A phenylalanine lies on one of the strands of this binding site, among hydrophobic side chains and charged glutamates. It belongs to the target, D-ribose pyranase from Bacillota, and the sequence here may represent one domain of that protein. The binder is a nanobody (VHH). None of these binders has been made or tested, so the structures and the effects on binding are all predictions.

Target sequence: MSGRRPTLSEVLDLLGHGERVFIIHRLGPHECEAVVEGTIEEVKKTAAVEVCGDNIVERIAGELSDASDPWDDAVPILIITIGGKGANL

Starting nanobody: QVQLVESGGALVQPGGSLRLSCAASGFTSSDALTRWYRQAPGKEREWVAGIDDTGNFPSYEDSVEGRFTISRDDARNTVYLQMNSLKPEDTAVYYCTKRTFDLDTNRSRTYWGQGTQVTVSS

Predicted structure:
Amino acid sequence: MSGRRPTLSEVLDLLGHGERVFIIHRLGPHECEAVVEGTIEEVKKTAAVEVCGDNIVERIAGELSDASDPWDDAVPILIITIGGKGANL
Amino acid sequence: QVQLVESGGALVQPGGSLRLSCAASGFTSSDALTRWYRQAPGKEREWVAGIDDTGNFPSYEDSVEGRFTISRDDARNTVYLQMNSLKPEDTAVYYCTKRTFDLDTNRSRTYWGQGTQVTVSS
């Protein structure tokens, strides 16, 4: 049984196609950039996921959409934070 | 005061072109993902296109890829959606959104514009 953290590709393969995700790339202790948002099916088609697919997932957290949404639907979203490639176990 | 304002929606003939603008003001963070959604009457909203804050990763829904182009003008804090080869099926209210992320709290926030109407009619 491996003790390593999963890659972004591995996590996305475990989630249902209709799940919504927001992928964040952590660049340092106080620095990040937004990579992509969408359903699993949508994000797996993007060049961003192709580039970052081997990055290690550091955190997954659930969140509801906020109140500024004009459709006012509180849909769940998973925030996936990735770090570097080939992170140590 | 945080604000997103869409503009550029119009009535056009099939095959025509439009450029939508999403002007942002009052934001204190530039680390954000900008997306365009659309919603036609009686239909669910659908994602159209998105671009990250650096402009490195534009992305498109299958039915608009090759016809629509998303781009950024950082000096004006504006994201554009260039729409070419428009079809009646593209008729919808188009919304821009920005989603920000705060690394210290691990929370995100989504801001929406008021929408701009695009009508493609022969």
């Amino acid at each position: 049984m491996s003790g390593r953290r999963p890659t972004l590709s591995e996590v996305l393969d475990l989630l249902g196609h209709g799940e919504r995700v927001f992928i964040i790339h952590r660049l340092g202790p106080h620095e990040c950039e937004a990579v992509v948002e969408g359903t699993i099916e949508e994000v797996k088609k993007t060049a961003a996921v192709e580039v970052c697919g081997d990055n290690i997932v550091e955190r997954i957290a659930g969140e509801l959409s906020d109140a500024s949404d004009p459709w006012d639907d509180a849909v769940p979203i998973l925030i996936i934070t990735i770090g570097g490639k080939g992170a140590n176990l | 005061q945080v604000q997103l304002v869409e503009s550029g929606g119009a009535l056009v003939q099939p095959g025509g072109s439009l450029r939508l603008s999403c002007a942002a003001s009052g934001f204190t963070s530039s680390d954000a993902l900008t997306r365009w959604y659309r919603q036609a009457p009686g239909k669910e909203r659908e994602w159209v296109a998105g671009i990250d804050d650096t402009g490195n990763f534009p992305s498109y829904e299958d039915s608009v890829e090759g016809r629509f182009t998303i781009s950024r003008d950082d000096a004006r804090n504006t994201v554009y959606l260039q729409m070419n080869s428009l079809k009646p099926e593209d008729t919808a209210v188009y919304y821009c959104t920005k989603r920000t992320f705060d690394l210290d709290t691990n929370r995100s926030r989504t801001y929406w514009g008021q929408g701009t109407q695009v009508t493609v009619s022969s």

Residues are numbered sequentially along each chain, without an antibody numbering scheme, which makes that phenylalanine target F22. Each variant is built on the working design, the best one so far, and compared with it.

The first variant is A32S/N106E. Binder A32, in CDR1, grazes target A34, while binder N106, in CDR3, rests against target R59. Predicted affinity is essentially unchanged, and neither mutation is kept. The serine makes the same marginal contact, and the glutamate adds a salt bridge to R59. Elsewhere, binder R45 loses its salt bridge to target D69, so the gain and the loss may cancel.

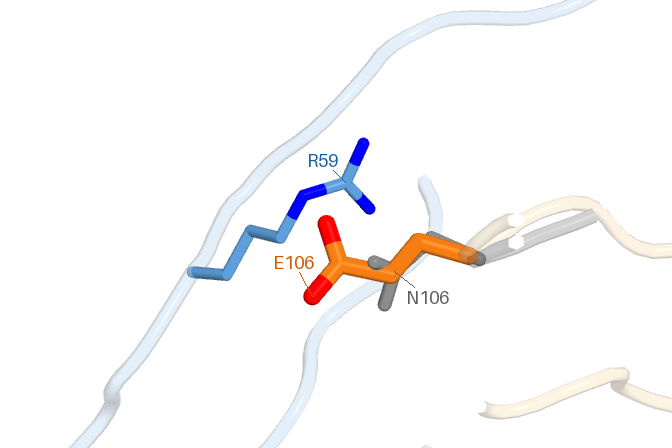
N106E beside target R59, with the old side chain in gray, the new one in orange and the target in blue. Dashes in these pictures mark polar contacts in a single prediction; the text counts only contacts that most of the models share.

Next comes L33I/L103P. In CDR1, L33 lies against target F22, A34, V36 and E37, and in CDR3, L103 meets target R26, H30, E31 and C32. The pair is predicted to improve binding, and both mutations enter the working design. The isoleucine keeps the leucine's partners and adds target V35, while the proline retains only H30 and C32. A β-branched side chain may fit the strand better, and proline may stiffen the loop, but the two contributions cannot be separated.

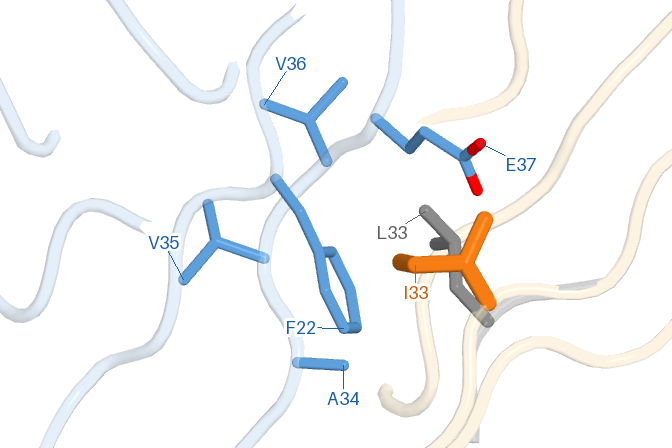
L33I against target F22 and the strand from A34 to E37.

P103V/R109N alters two CDR3 residues: the proline that touches target H30 and C32, and an arginine that forms a salt bridge with target D66. Predicted affinity stays about level, so the working design stands. Valine reaches the same two residues as proline, and the asparagine has no lasting contact with the target. Unless the mutations offset each other, neither the proline ring nor that salt bridge seems essential.

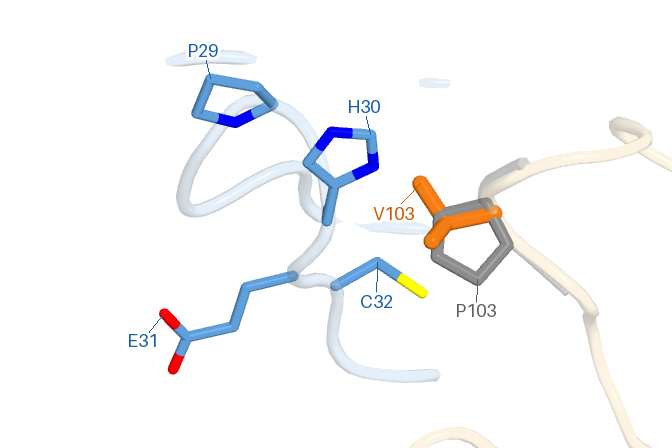
P103V beside target P29, H30, E31 and C32.

R99K/T110I also falls in CDR3. Binder R99 lies against target F22 and E37 and forms salt bridges with E37 and D72, whereas binder T110 only brushes target D69 and D72. Predicted affinity is far lower, and the variant is set aside. No reliable bound arrangement emerges, so there are no new contacts to read. Lysine keeps the charge but lacks arginine's broad hydrogen-bonding head, which may matter, although T110I could equally be responsible.

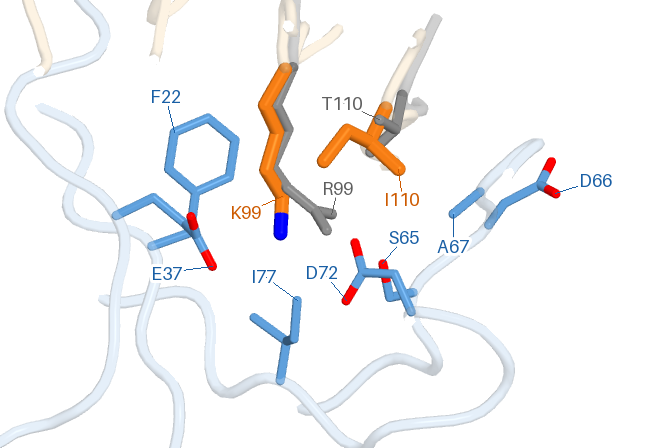
R99K/T110I with nearby target residues, including F22, E37, D66 and D72.

F101M replaces a CDR3 ring that sits on a hydrophobic patch formed by target F22, I24, C32 and I79. This single mutation is predicted to impair binding severely, and the phenylalanine stays. The nanobody can no longer be placed on the target with confidence. Methionine is also hydrophobic, so the patch probably needs the flat, rigid shape of the ring as well.

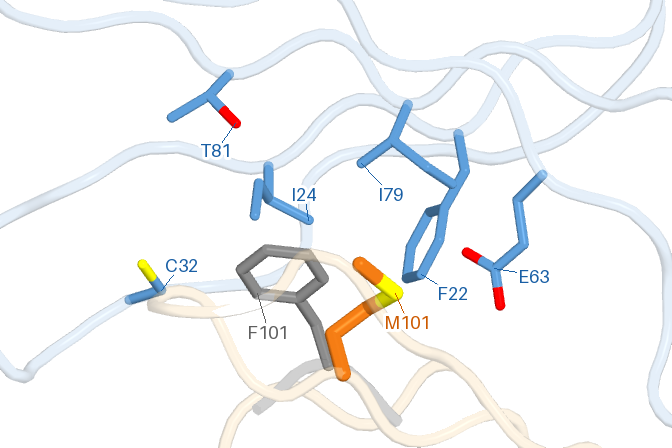
F101M among target residues including F22, I24, C32 and I79.

R99A cuts back to a methyl group the arginine that touches target F22 and pairs with target E37 and D72. The result is lower predicted affinity, and the mutation is dropped. Alanine still touches F22 and E37 but cannot form salt bridges. New contacts elsewhere, including one between binder R35 and target E37, apparently fail to make up the loss.

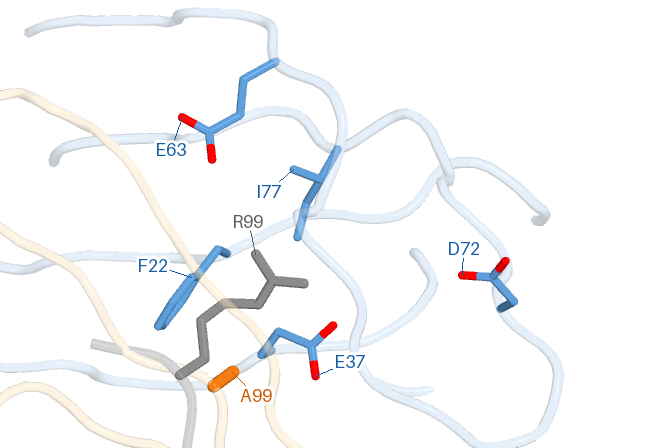
R99A with target F22, E37, E63, D72 and I77.

In CDR2, F57D puts a carboxylate in place of a ring that leans on target A47 and on the helix residues A48 and V51. It is predicted to impair binding and is not carried forward. The aspartate touches target T46 and hydrogen-bonds to the backbone of A47, but leaves A48 and V51. A polar contact is probably poor compensation for uncovering these small hydrophobic side chains.

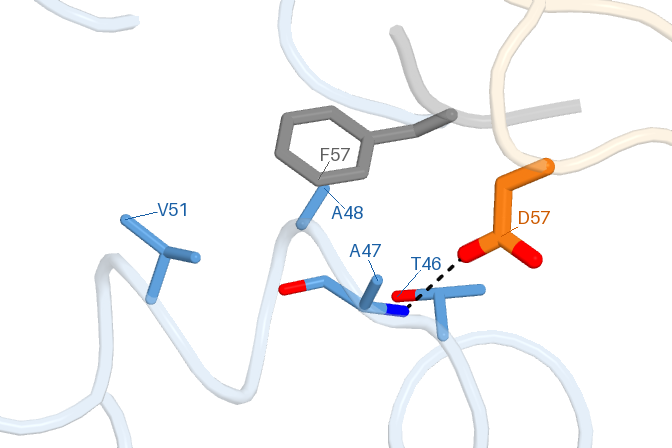
F57D near target T46, A47, A48 and V51.

R35S/F101L spans CDR1 and CDR3. Binder R35 rests on target E37, hydrogen-bonds to its backbone and forms a salt bridge with target E42, though it sits near the like charge of target R20. Binder F101 covers the patch around target F22. Predicted affinity is much lower, and both mutations are discarded. The nanobody is modelled in a different orientation, with the serine just reaching F22 and the leucine skimming target R59 and I79. Two anchors appear to be lost together, so neither mutation can take the blame alone.

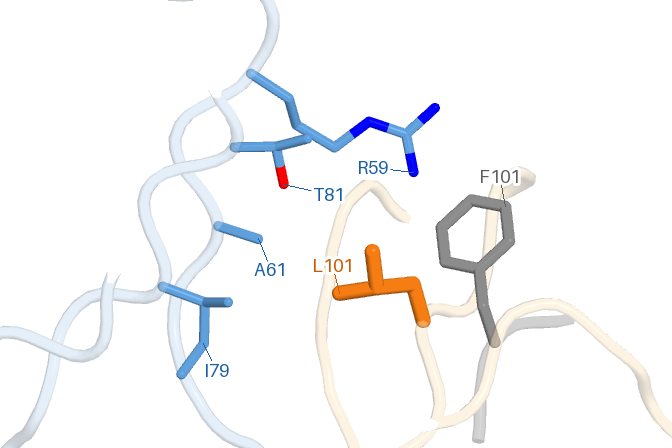
F101L near target R59, A61, I79 and T81, with the old binder overlaid on the new orientation.

S108P changes a CDR3 serine that touches target F22 and hydrogen-bonds to target E63 through both its backbone and its side chain. With proline, predicted affinity is far lower, so serine remains. The modelled complex is too uncertain to interpret. Proline has neither a hydroxyl nor a backbone NH, and it plausibly breaks the pairing with E63.

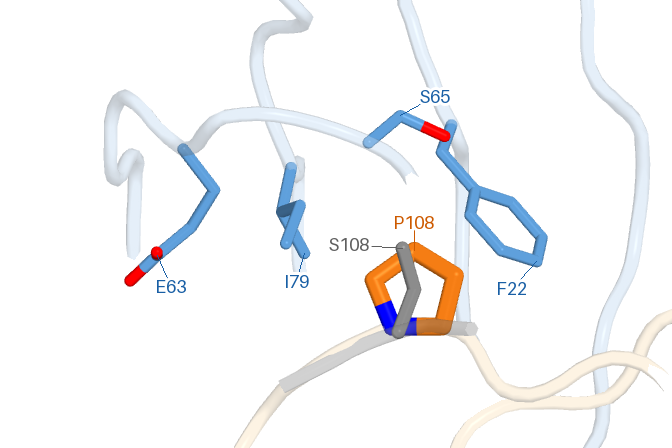
S108P with target F22, E63, S65 and I79.

R99F places an aromatic ring where the binder's arginine meets target F22 and bridges to target E37 and D72. It is predicted to impair binding greatly and is not adopted. No dependable binding geometry is found. Since this is a larger penalty than alanine pays, lost charge is unlikely to be the whole story, and the rigid ring may also fit poorly.

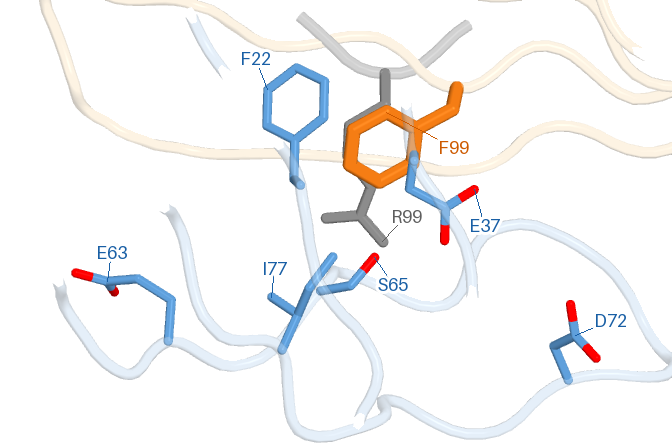
R99F amid target residues including F22, E37, E63 and D72.

P103Y enlarges the CDR3 residue that rests on target H30 and C32. Predicted affinity is lower, and proline is retained. Tyrosine keeps both contacts and even adds a hydrogen bond to the backbone of H30, so the local contacts do not explain the result. Binder R99 now lies close to target R20, which hints that the bulky ring shifts the loop in a way valine does not.

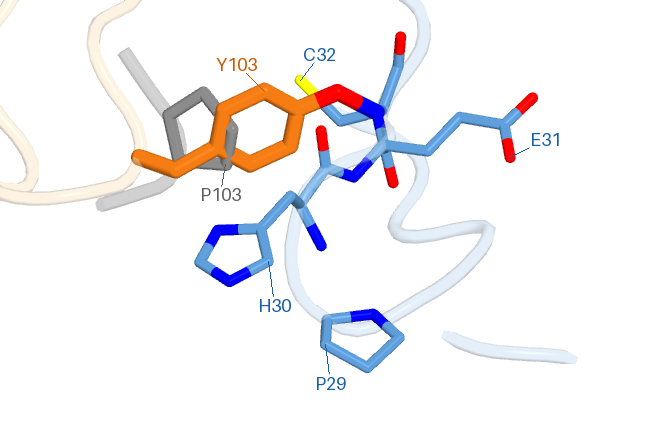
P103Y alongside the target segment from P29 to C32.

With R99L, a branched hydrocarbon replaces the arginine that contacts target F22, E37 and D72. This is predicted to impair binding, and the working design keeps its arginine. Like alanine, leucine holds on to F22 and E37 but loses the salt bridges, and added polar contacts from binder R35, Y37 and Q39 do not rescue it. Nonpolar contact seems to do only part of the job here.

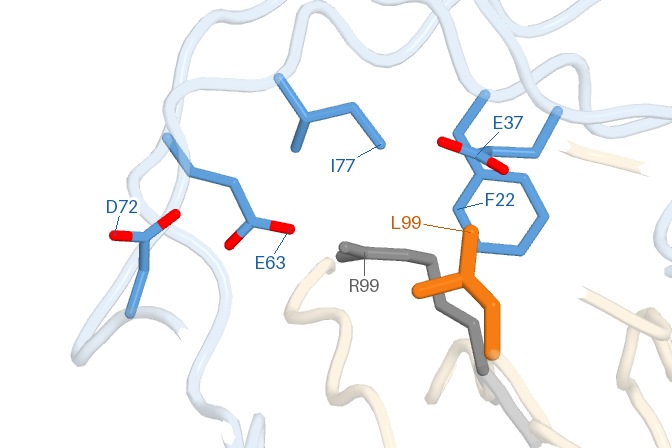
R99L with target F22, E37, E63, D72 and I77.

D52W swaps a CDR2 aspartate, in glancing contact with target A34 and V35, for tryptophan. Predicted affinity is drastically lower, and the mutation is left behind. The binder has no well-defined position on the target. There may be no room for an indole so near the strand, or the aspartate may help to shape its own loop.

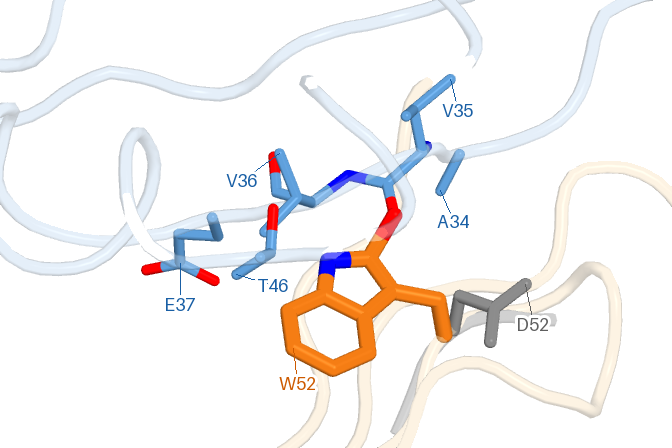
D52W facing target A34, V35, V36, E37 and T46.

In CDR1, D31I replaces an aspartate that touches target C32. Predicted affinity is higher, and the mutation joins the working design. Isoleucine extends along target C32, E33 and A34, probably helping both by covering more of the strand and by removing a negative charge near E33. Farther away, binder D62 gains a salt bridge to target K45, binder R99 comes close to target R20, and binder P103 loses contact with target H30 and C32.

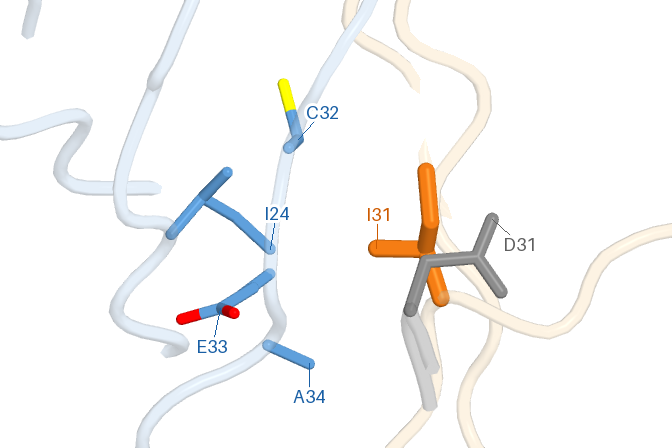
D31I with target I24, C32, E33 and A34.

D53G removes a CDR2 side chain that lies against target A34 and hydrogen-bonds to its backbone. There is no appreciable change in predicted affinity, and the aspartate is kept. Glycine makes only faint contact with A34. The hydrogen bond seems to be worth little, perhaps because aspartate must give up water to form it.

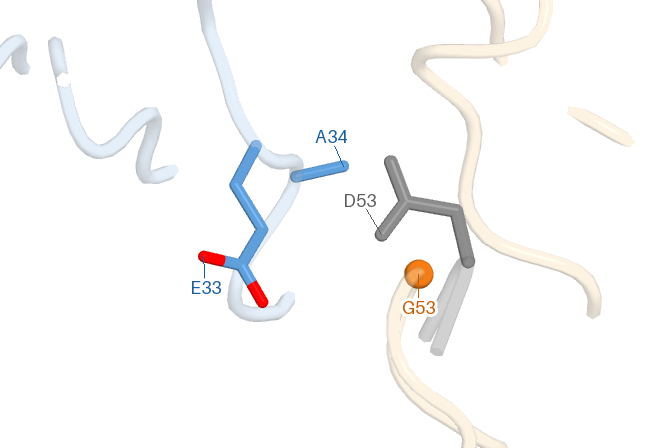
D53G beside target E33 and A34.

S108N puts an amide in place of the hydroxyl of the CDR3 serine that rests on target F22 and hydrogen-bonds to target E63. Predicted affinity is much lower, and the working design keeps its serine. The modelling yields no trustworthy placement of the nanobody, so any new contacts are unknown. Asparagine can donate hydrogen bonds and, unlike proline, has a backbone NH, which suggests that the position depends on serine's small size and the exact reach of its hydroxyl.

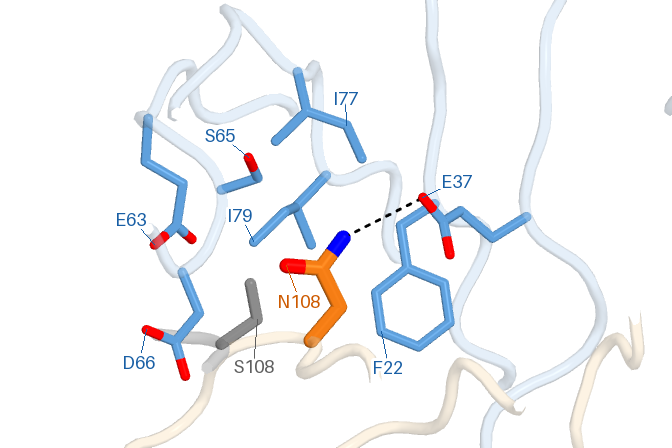
S108N with target residues including F22, E37, E63 and S65.

G55R adds a long, positive side chain at a CDR2 position that has no persistent contact with the target. It is predicted to improve binding and is carried into the working design. The arginine lies against target H25, hydrogen-bonds to it and forms a salt bridge with target E33. Binder R99 also gains a salt bridge to target E63, while binder D53 lets go of target A34, and binder F57 of target A47. Reaching new polar partners probably outweighs those losses.

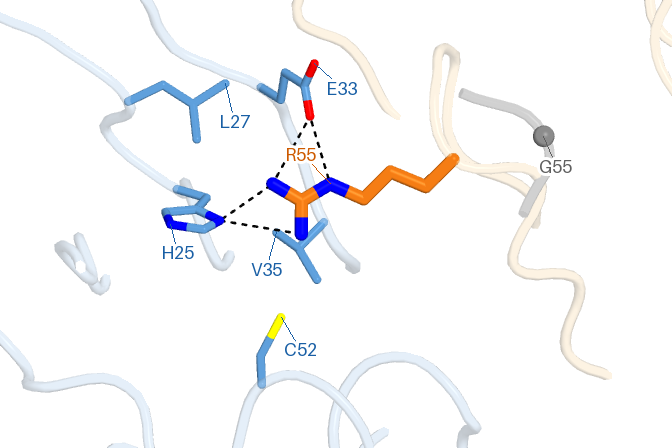
G55R near target residues including H25, L27 and E33, with the old binder overlaid on the new complex.

The best design overall is D31I/L33I/G55R/L103P. Its predicted affinity is far higher than that of the starting nanobody, and its interface is modelled with confidence.

Final nanobody: QVQLVESGGALVQPGGSLRLSCAASGFTSSIAITRWYRQAPGKEREWVAGIDDTRNFPSYEDSVEGRFTISRDDARNTVYLQMNSLKPEDTAVYYCTKRTFDPDTNRSRTYWGQGTQVTVSS

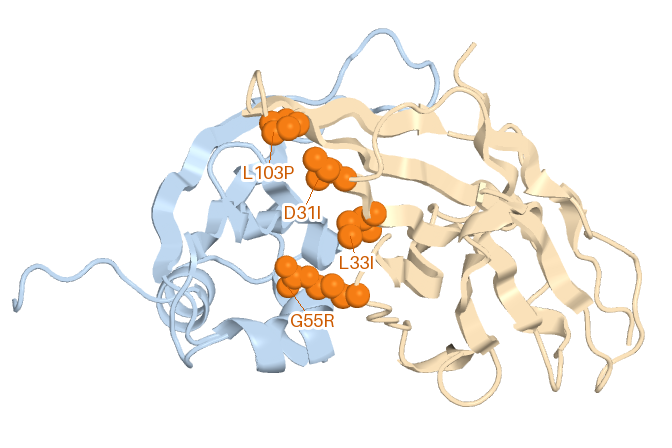
The whole final complex, with the target in pale blue, the binder in pale orange and the side chains that differ from the start as orange spheres.

The predictions favor a binder that surrounds target F22 with closely fitted side chains. In CDR3, that means phenylalanine at 101 on target F22, I24 and I79, arginine at 99 to lie against F22 while pairing with target E37 and E63, and serine at 108 to hydrogen-bond with E63. In CDR1, they favor isoleucine at 31 and a branched hydrophobic residue at 33 along the target strand from C32 to E37. In CDR2, they favor arginine at 55 for target H25 and E33, and a hydrophobic ring at 57 for target A48 and V51. Binder R35 pairs with target E42, and framework residues R45, Y95 and W112 gather around target W71, though no variant isolates their contributions.

The changes to avoid, by these predictions, are removing the charge at binder position 99, trading the ring at 101 for a flexible chain, putting proline or a larger amide at 108, making 57 acidic, and placing a bulky aromatic at 52 or 103. Binder positions 32, 53, 106 and 109 look more tolerant, and an extra salt bridge or hydrogen bond does not by itself ensure higher predicted affinity.